# Shaping a nanobody against a bacterial nuclease-like protein

The target was a bacterial protein containing a Phage-Barnase-EndoU-ColicinE5/D-RelE like nuclease 3 domain.

Target sequence: MENKWIFETVDYKGTPVVLSRDTWHTKAGNDKEGTHPEIRDYLEDVKTTVEAPDLVSRSTRDERSCIFYKLRIGRGVFAGKHLVVVVKYVKETTGLKGYVSTMYISRNVYSKGVQLWPEKKIQTK

Starting nanobody (VHH): QVQLVESGGGLVQVGGSLRLSCVVSGSIPSIYTMGWYRQAPGKRREMVADIGPFGSTTYAGSVKGRFTISRDNAKKTSYLQMNNVKPEDTGVYYCRLVSRKFYWGQGTQVTVSS

In silico complex, binder last:
Amino acid sequence: MENKWIFETVDYKGTPVVLSRDTWHTKAGNDKEGTHPEIRDYLEDVKTTVEAPDLVSRSTRDERSCIFYKLRIGRGVFAGKHLVVVVKYVKETTGLKGYVSTMYISRNVYSKGVQLWPEKKIQTK
Amino acid sequence: QVQLVESGGGLVQVGGSLRLSCVVSGSIPSIYTMGWYRQAPGKRREMVADIGPFGSTTYAGSVKGRFTISRDNAKKTSYLQMNNVKPEDTGVYYCRLVSRKFYWGQGTQVTVSS
Repeated sequence: MENKWIFETVDYKGTPVVLSRDTWHTKAGNDKEGTHPEIRDYLEDVKTTVEAPDLVSRSTRDERSCIFYKLRIGRGVFAGKHLVVVVKYVKETTGLKGYVSTMYISRNVYSKGVQLWPEKKIQTK
Repeated sequence: QVQLVESGGGLVQVGGSLRLSCVVSGSIPSIYTMGWYRQAPGKRREMVADIGPFGSTTYAGSVKGRFTISRDNAKKTSYLQMNNVKPEDTGVYYCRLVSRKFYWGQGTQVTVSS
């Protein structure tokens, strides 16, 4: 039987995170061009970005979402570019669980939200 | 200190079966992912199978239908059942655990002979 999850793993804080087959096919494509077809060869990198990101920031568009970055991980025509993975967190009966909502390759890091990882040291006022 | 110890590797004939085990020692959170990776000489280490904290499994396309990953949470152990092995399955098999950090075993050699 085909698993409905493309992966089930834990994020950098030990919180369970899943990527559904539907989300993967919508973004990377399957029988149709996805909204982010460039991600097609980066599935393992998406998983490891969730597990060990270089940078995490809170989404300014959705308080329950975090934006995960893996820097300069692109290959070939994407050399020097970054992997972006957006995870939405939902409180369930089993505890907090993350759902990958989108992923894409980006030239820049456009983070406007609070940086969650690496943790910043508080500067004197 | 978390340690992962693999066992069960060795020589197996083409079409045969082999079962790998990975035992976790030390204190870890109750929520973690375990997996098996392999590396053939001159190649990069590749994912073979993963099993999530709630039992969801994922397999590389090259092993799907032949290999089965499982876990016993009470024993903190992951198993990789390798059936119908092929020469391309030859390599060092590494256990991986993900919690807040990545943990790797030292690896166990699997050699498939004709």

The site had two main parts. Target strand residues I6, E8 and P16 met the binder's CDR1 and CDR2 loops. A target helix carrying E44, K47 and E51 faced binder Y37, D50 and R96, while CDR3 reached across both parts. Numbering is sequential along each chain rather than following an antibody scheme.

All structures and binding outcomes here were computed, not measured. Each step was compared with the baseline, the best design up to that point.

## Step 1: Y32F + G52D + R100K

Y32F + G52D + R100K scored far below the starting design. Binder Y32 had grazed target V10, G52 had grazed target E8, and R100 had rested against target K13. An aspartate beside target E8 could bring crowding and charge repulsion, but the variant had no reliable pose to confirm this.

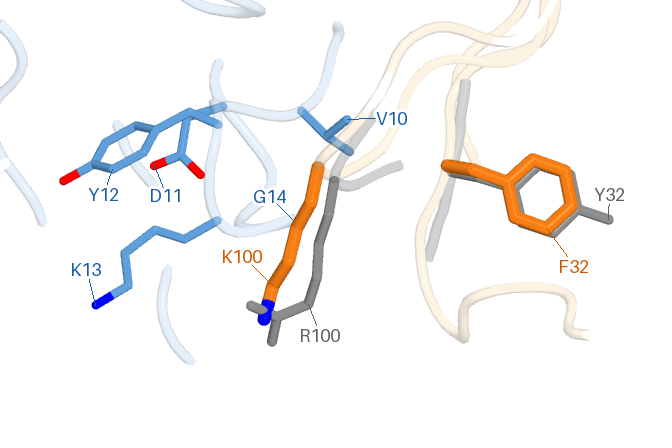
Binder R100K and Y32F near target V10 and K13, with old side chains gray, new ones orange and target residues blue. Throughout, dashed lines are the polar contacts of just the one model drawn; only those that persist from model to model count as bonds in the text.

## Step 2: P53V + F54I

P53V + F54I brought a large predicted loss. Both CDR2 residues had lain against target E8, with F54 also covering target P16. The variant could not be placed confidently. Trading a rigid proline and a flat ring for branched side chains may have spoiled the loop's fit.

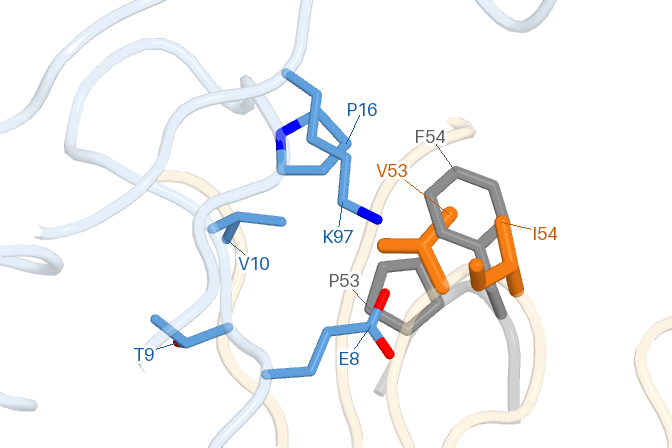
Binder P53V and F54I beside target E8, T9, V10 and P16.

## Step 3: F54S + V98Y

Predicted affinity was much lower with F54S + V98Y, and the binding geometry was uncertain. Serine removed the ring that had covered target P16. In CDR3, tyrosine may have been too large for valine's place against target V10 and E51.

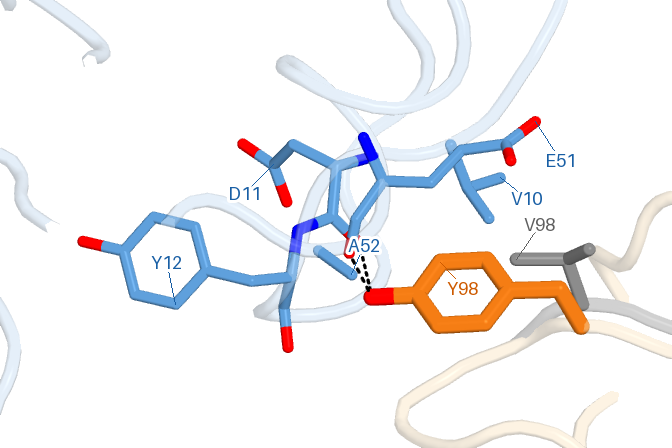
Binder V98Y near target V10, E51 and A52.

## Step 4: S56A + F102Y

S56A + F102Y scored about level with the baseline and was not kept. Alanine lost serine's side-chain hydrogen bond to target E8 but preserved the backbone one, and binder T57 lost its bond to target N3. The new CDR3 tyrosine added a hydrogen bond to target E51. These effects may have cancelled, or each may have mattered little.

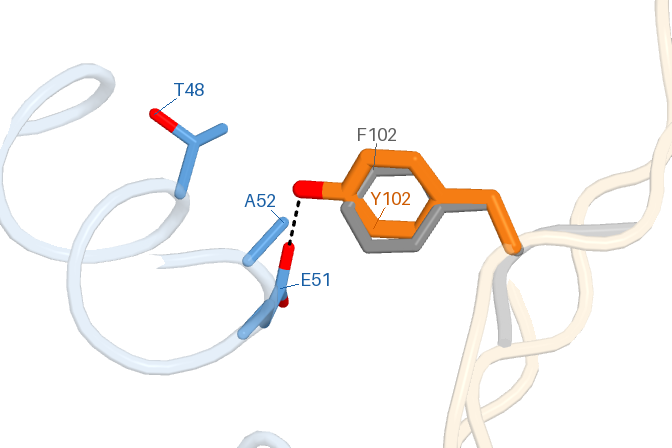
Binder F102Y beside target T48, E51 and A52.

## Step 5: Y32L + T58S + S99Y

Y32L + T58S + S99Y scored far below the baseline. Binder T58 had hydrogen-bonded to the backbone of target I6, while Y32 and S99 had only brushed target V10. A bulky tyrosine might have crowded CDR3, though without a dependable pose the cause stayed open.

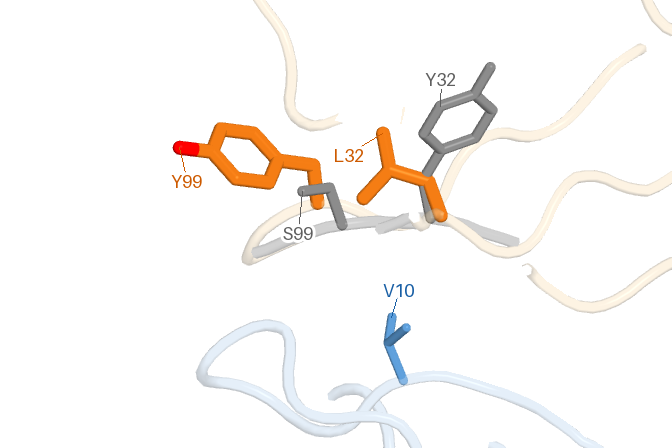
Binder S99Y and Y32L around target V10.

## Step 6: P29S + T57M

P29S + T57M gave a predicted gain and became the baseline. Binder position 29, in CDR1, made no steady contact before or after, and methionine kept threonine's backbone bond to target N3.

The differences lay elsewhere. Binder T33 gained a hydrogen bond to the backbone of target E8, the S56 side chain switched from target E8 to target N3, and T58 released target I6. The loops may have settled differently, but these exchanges did not clearly explain the gain.

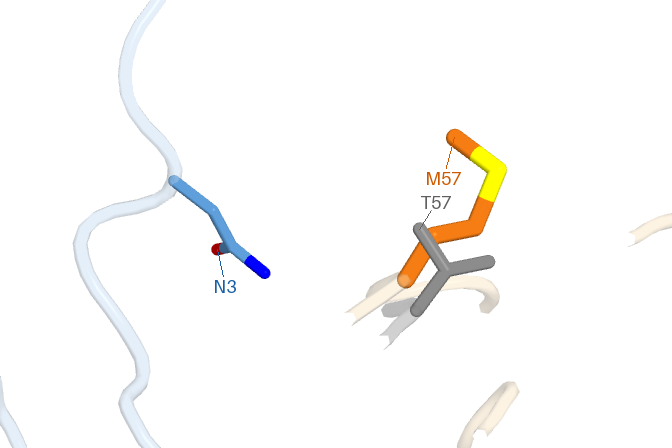
Binder T57M next to target N3.

## Step 7: G52T + P53K

A large predicted loss followed G52T + P53K, and no trustworthy pose emerged. Both original residues had sat by target E8. Glycine permits unusual backbone angles and proline restricts them, so replacing both plausibly reshaped CDR2, even though lysine offered a complementary charge.

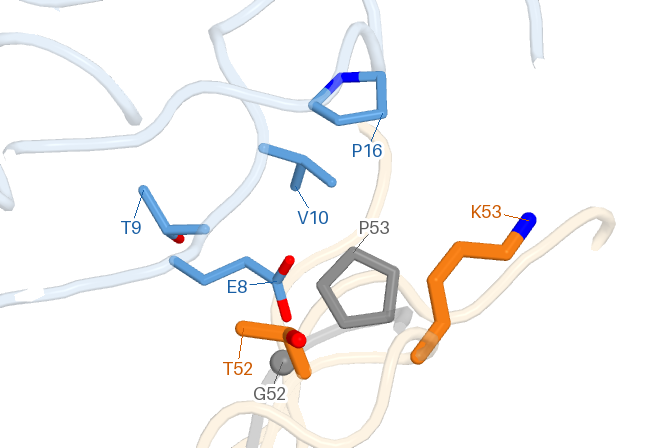
Binder P53K and G52T near target E8, T9, V10 and P16.

## Step 8: T33V + M57T

T33V + M57T scored below the baseline. In CDR1, valine exchanged the hydrogen bond to target E8's backbone for packing against target T9 and V10. Restored binder T57 kept its backbone bond to target N3, while the S56 side chain returned to target E8. The loss could have come from the valine or from partly undoing step 6.

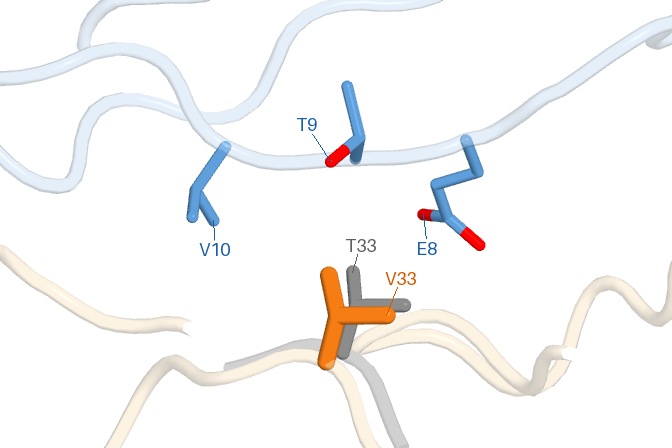
Binder T33V beside target E8, T9 and V10.

## Step 9: Y32E + R100K

With Y32E + R100K, predicted affinity was far lower and the pose unresolved. Binder R100 had both touched target K13 and hydrogen-bonded to its backbone, which lysine might not reproduce. Glutamate also replaced an aromatic ring with a charge near the nonpolar target V10.

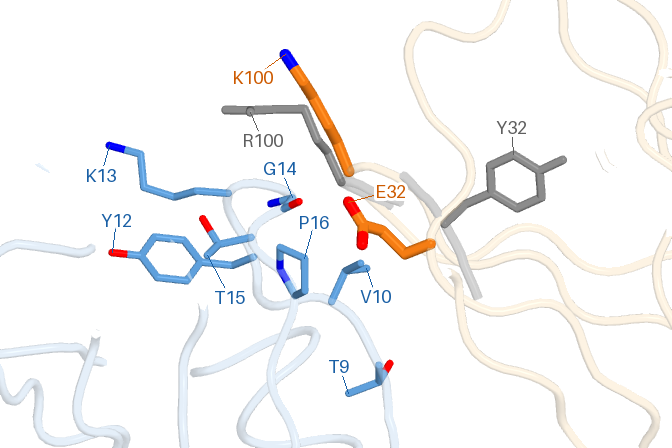
Binder R100K and Y32E near target V10, K13 and P16.

## Step 10: T33V + M57T + R100G

T33V + M57T + R100G scored far below the baseline and gave no reliable pose. Only R100G separated this variant from step 8, so removing the arginine appeared to deepen that loss. In this particular background, its hold on target K13 may have supported an already weakened interface.

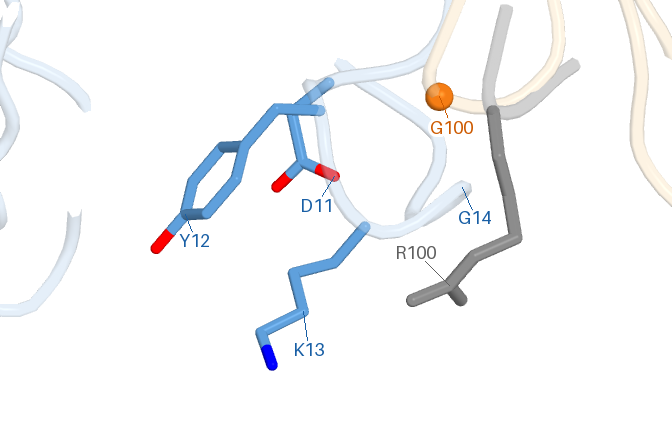
Binder R100G beside target D11, Y12, K13 and G14.

## Step 11: F54Y + V98Y + F102H

F54Y + V98Y + F102H produced a large predicted loss, leaving the new contacts unknown. All three replaced nonpolar packing residues: F54 against target P16, V98 against target V10, and F102 against target A52. Added polarity or bulk may have been responsible. As in step 3, V98Y was not tested alone.

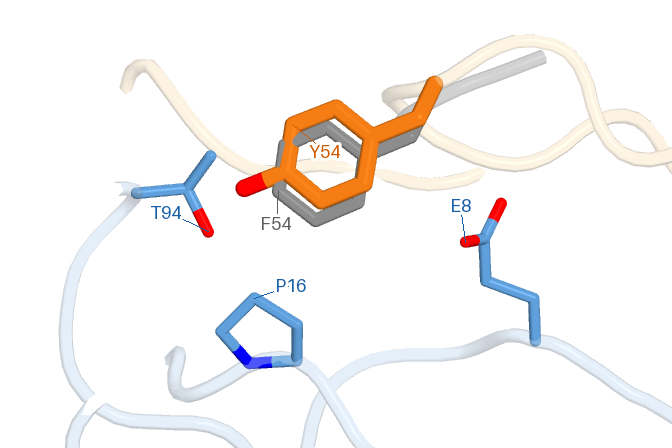
Binder F54Y near target E8, P16 and T94.

## Step 12: T33N + F54D

Predicted affinity fell sharply with T33N + F54D. Both original residues had hydrogen-bonded to target E8. No convincing pose remained, but aspartate would remove the aromatic packing and put a negative charge beside that glutamate, probably a poor match.

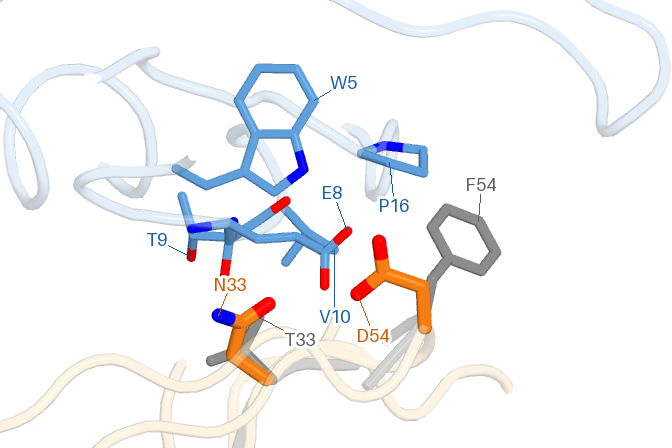
Binder F54D and T33N near target E8, T9, V10 and P16.

## Step 13: T58N + F102I

T58N + F102I scored far above the baseline, and both changes were carried forward. Binder T58 had only skimmed the target, whereas asparagine hydrogen-bonded to the backbone of target I6. Its amide reaches farther than threonine's hydroxyl, which may suit this strand. In CDR3, isoleucine stayed against target E51 but no longer packed against target A52. Either change, or both, could have driven the gain.

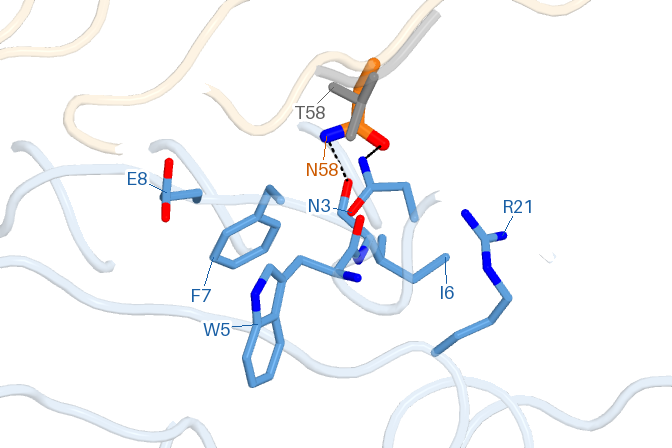
Binder T58N beside target N3, W5, I6 and F7.

## Step 14: Y32D + G52N

Y32D + G52N caused a large predicted loss against the new baseline, with no credible pose. Binder Y32 and G52 had made only glancing contact with target V10 and E8, respectively, so lost contacts explained little. These residues may instead have supported the shapes of their loops.

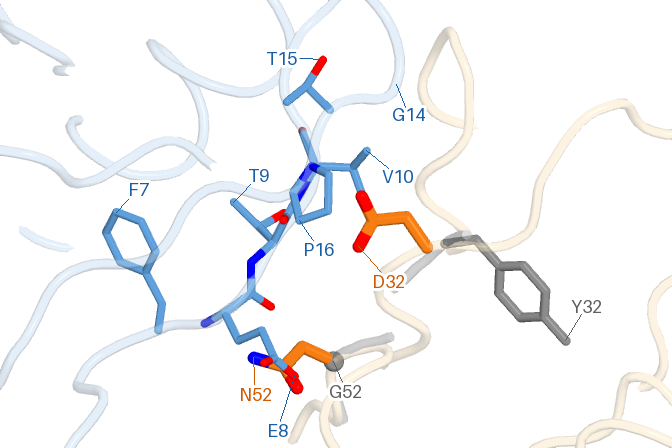
Binder Y32D and G52N near target E8, T9 and V10.

## Step 15: S56K + V98L

S56K + V98L scored far below the baseline. Binder S56 had hydrogen-bonded to target N3 and E8, and V98 had nestled against target V10 and E51. The variant's placement was uncertain, but both replacements were larger, suggesting limited room at one or both positions.

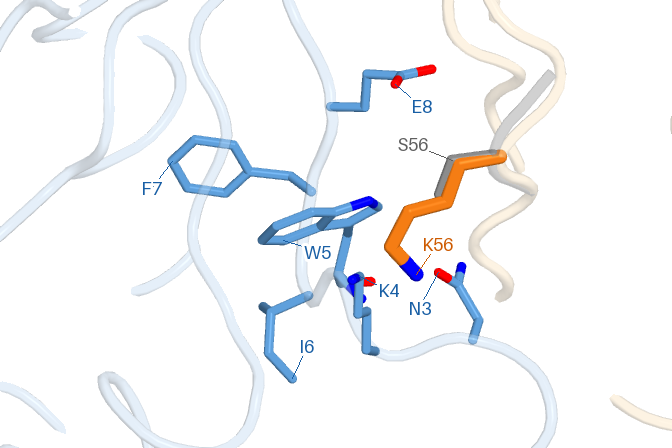
Binder S56K beside target N3, I6 and E8.

## Step 16: S56Y + M57R + R96Y

Predicted affinity was much lower for S56Y + M57R + R96Y, and no pose could be trusted. Tyrosine could not preserve binder R96's salt bridge to target E51, although it removed a like charge near target K47. The bulkier CDR2 residues may also have disturbed the backbone bonds to target N3 and E8.

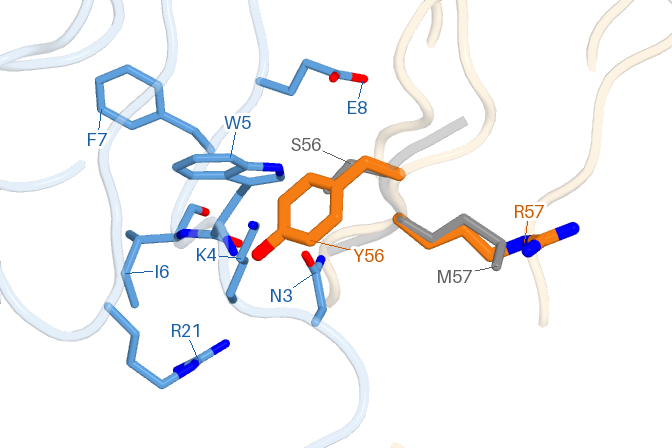
Binder S56Y and M57R near target N3, E8 and R21.

## Step 17: I31Y + T33A + R100G

I31Y + T33A + R100G yielded a predicted gain and was kept. In CDR1, tyrosine retained the packing against target P16 and added a hydrogen bond to the backbone of target T94. Alanine gave up the bond to target E8 and rested against target T9. Binder P53 gained packing against target T9 and P16, and F54 against target T94, perhaps because the smaller alanine let CDR2 settle closer.

Glycine lost arginine's contacts with target K13. R100G had hurt in step 10, so its effect probably depended on the rest of the interface.

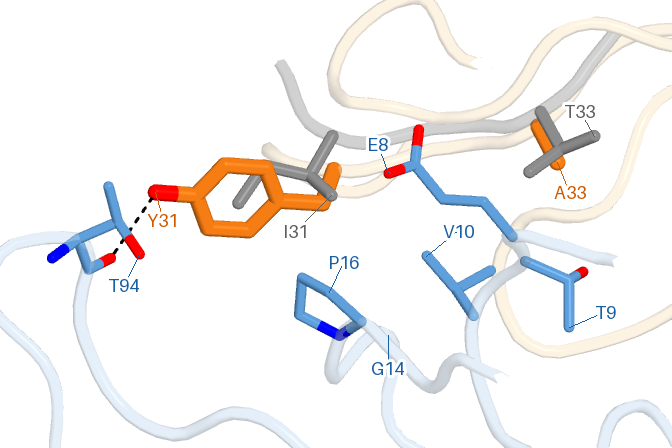
Binder I31Y and T33A near target E8, T9, P16 and T94.

## The resulting design

The step 17 design was the best overall and scored far above the start, with a confidently predicted interface. It carried P29S + I31Y + T33A + T57M + T58N + R100G + F102I.

Final sequence: QVQLVESGGGLVQVGGSLRLSCVVSGSISSYYAMGWYRQAPGKRREMVADIGPFGSMNYAGSVKGRFTISRDNAKKTSYLQMNNVKPEDTGVYYCRLVSGKIYWGQGTQVTVSS

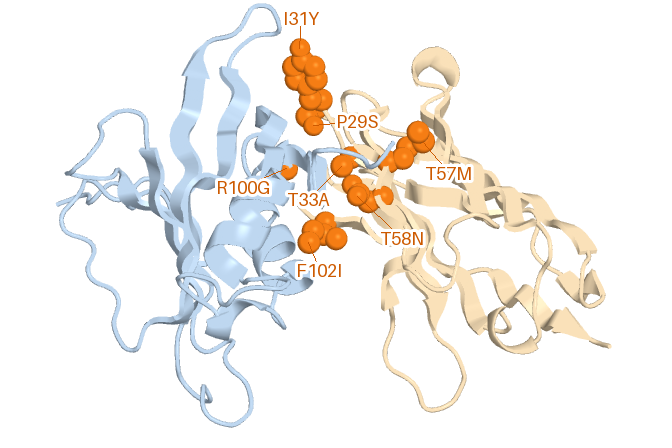
The final complex, with the target pale blue, the binder pale orange and side chains that differ from the start as orange spheres.

## What this target wants from a binder

Along the target strand, the predictions favored a CDR2 that combined backbone hydrogen bonds with close packing: G52, P53, an aromatic F54 and a small residue at 56, all around target E8. The best design added an amide at binder 58, bonded to the backbone of target W5 and I6, and paired a tyrosine at 31 with a small alanine at 33. These arrived in combinations, so their separate contributions remained unknown.

At the target helix, the predictions favored nonpolar binder V98 and I102, with R96 forming a salt bridge to target E51. Binder Y37 hydrogen-bonded to target E44 and K47, and binder D50 paired with target K47, though neither was varied.

The predictions disfavored every combination that replaced binder Y32, G52, P53, F54 or R96, or enlarged positions 56 or 98. Acidic side chains near target E8 also looked best avoided.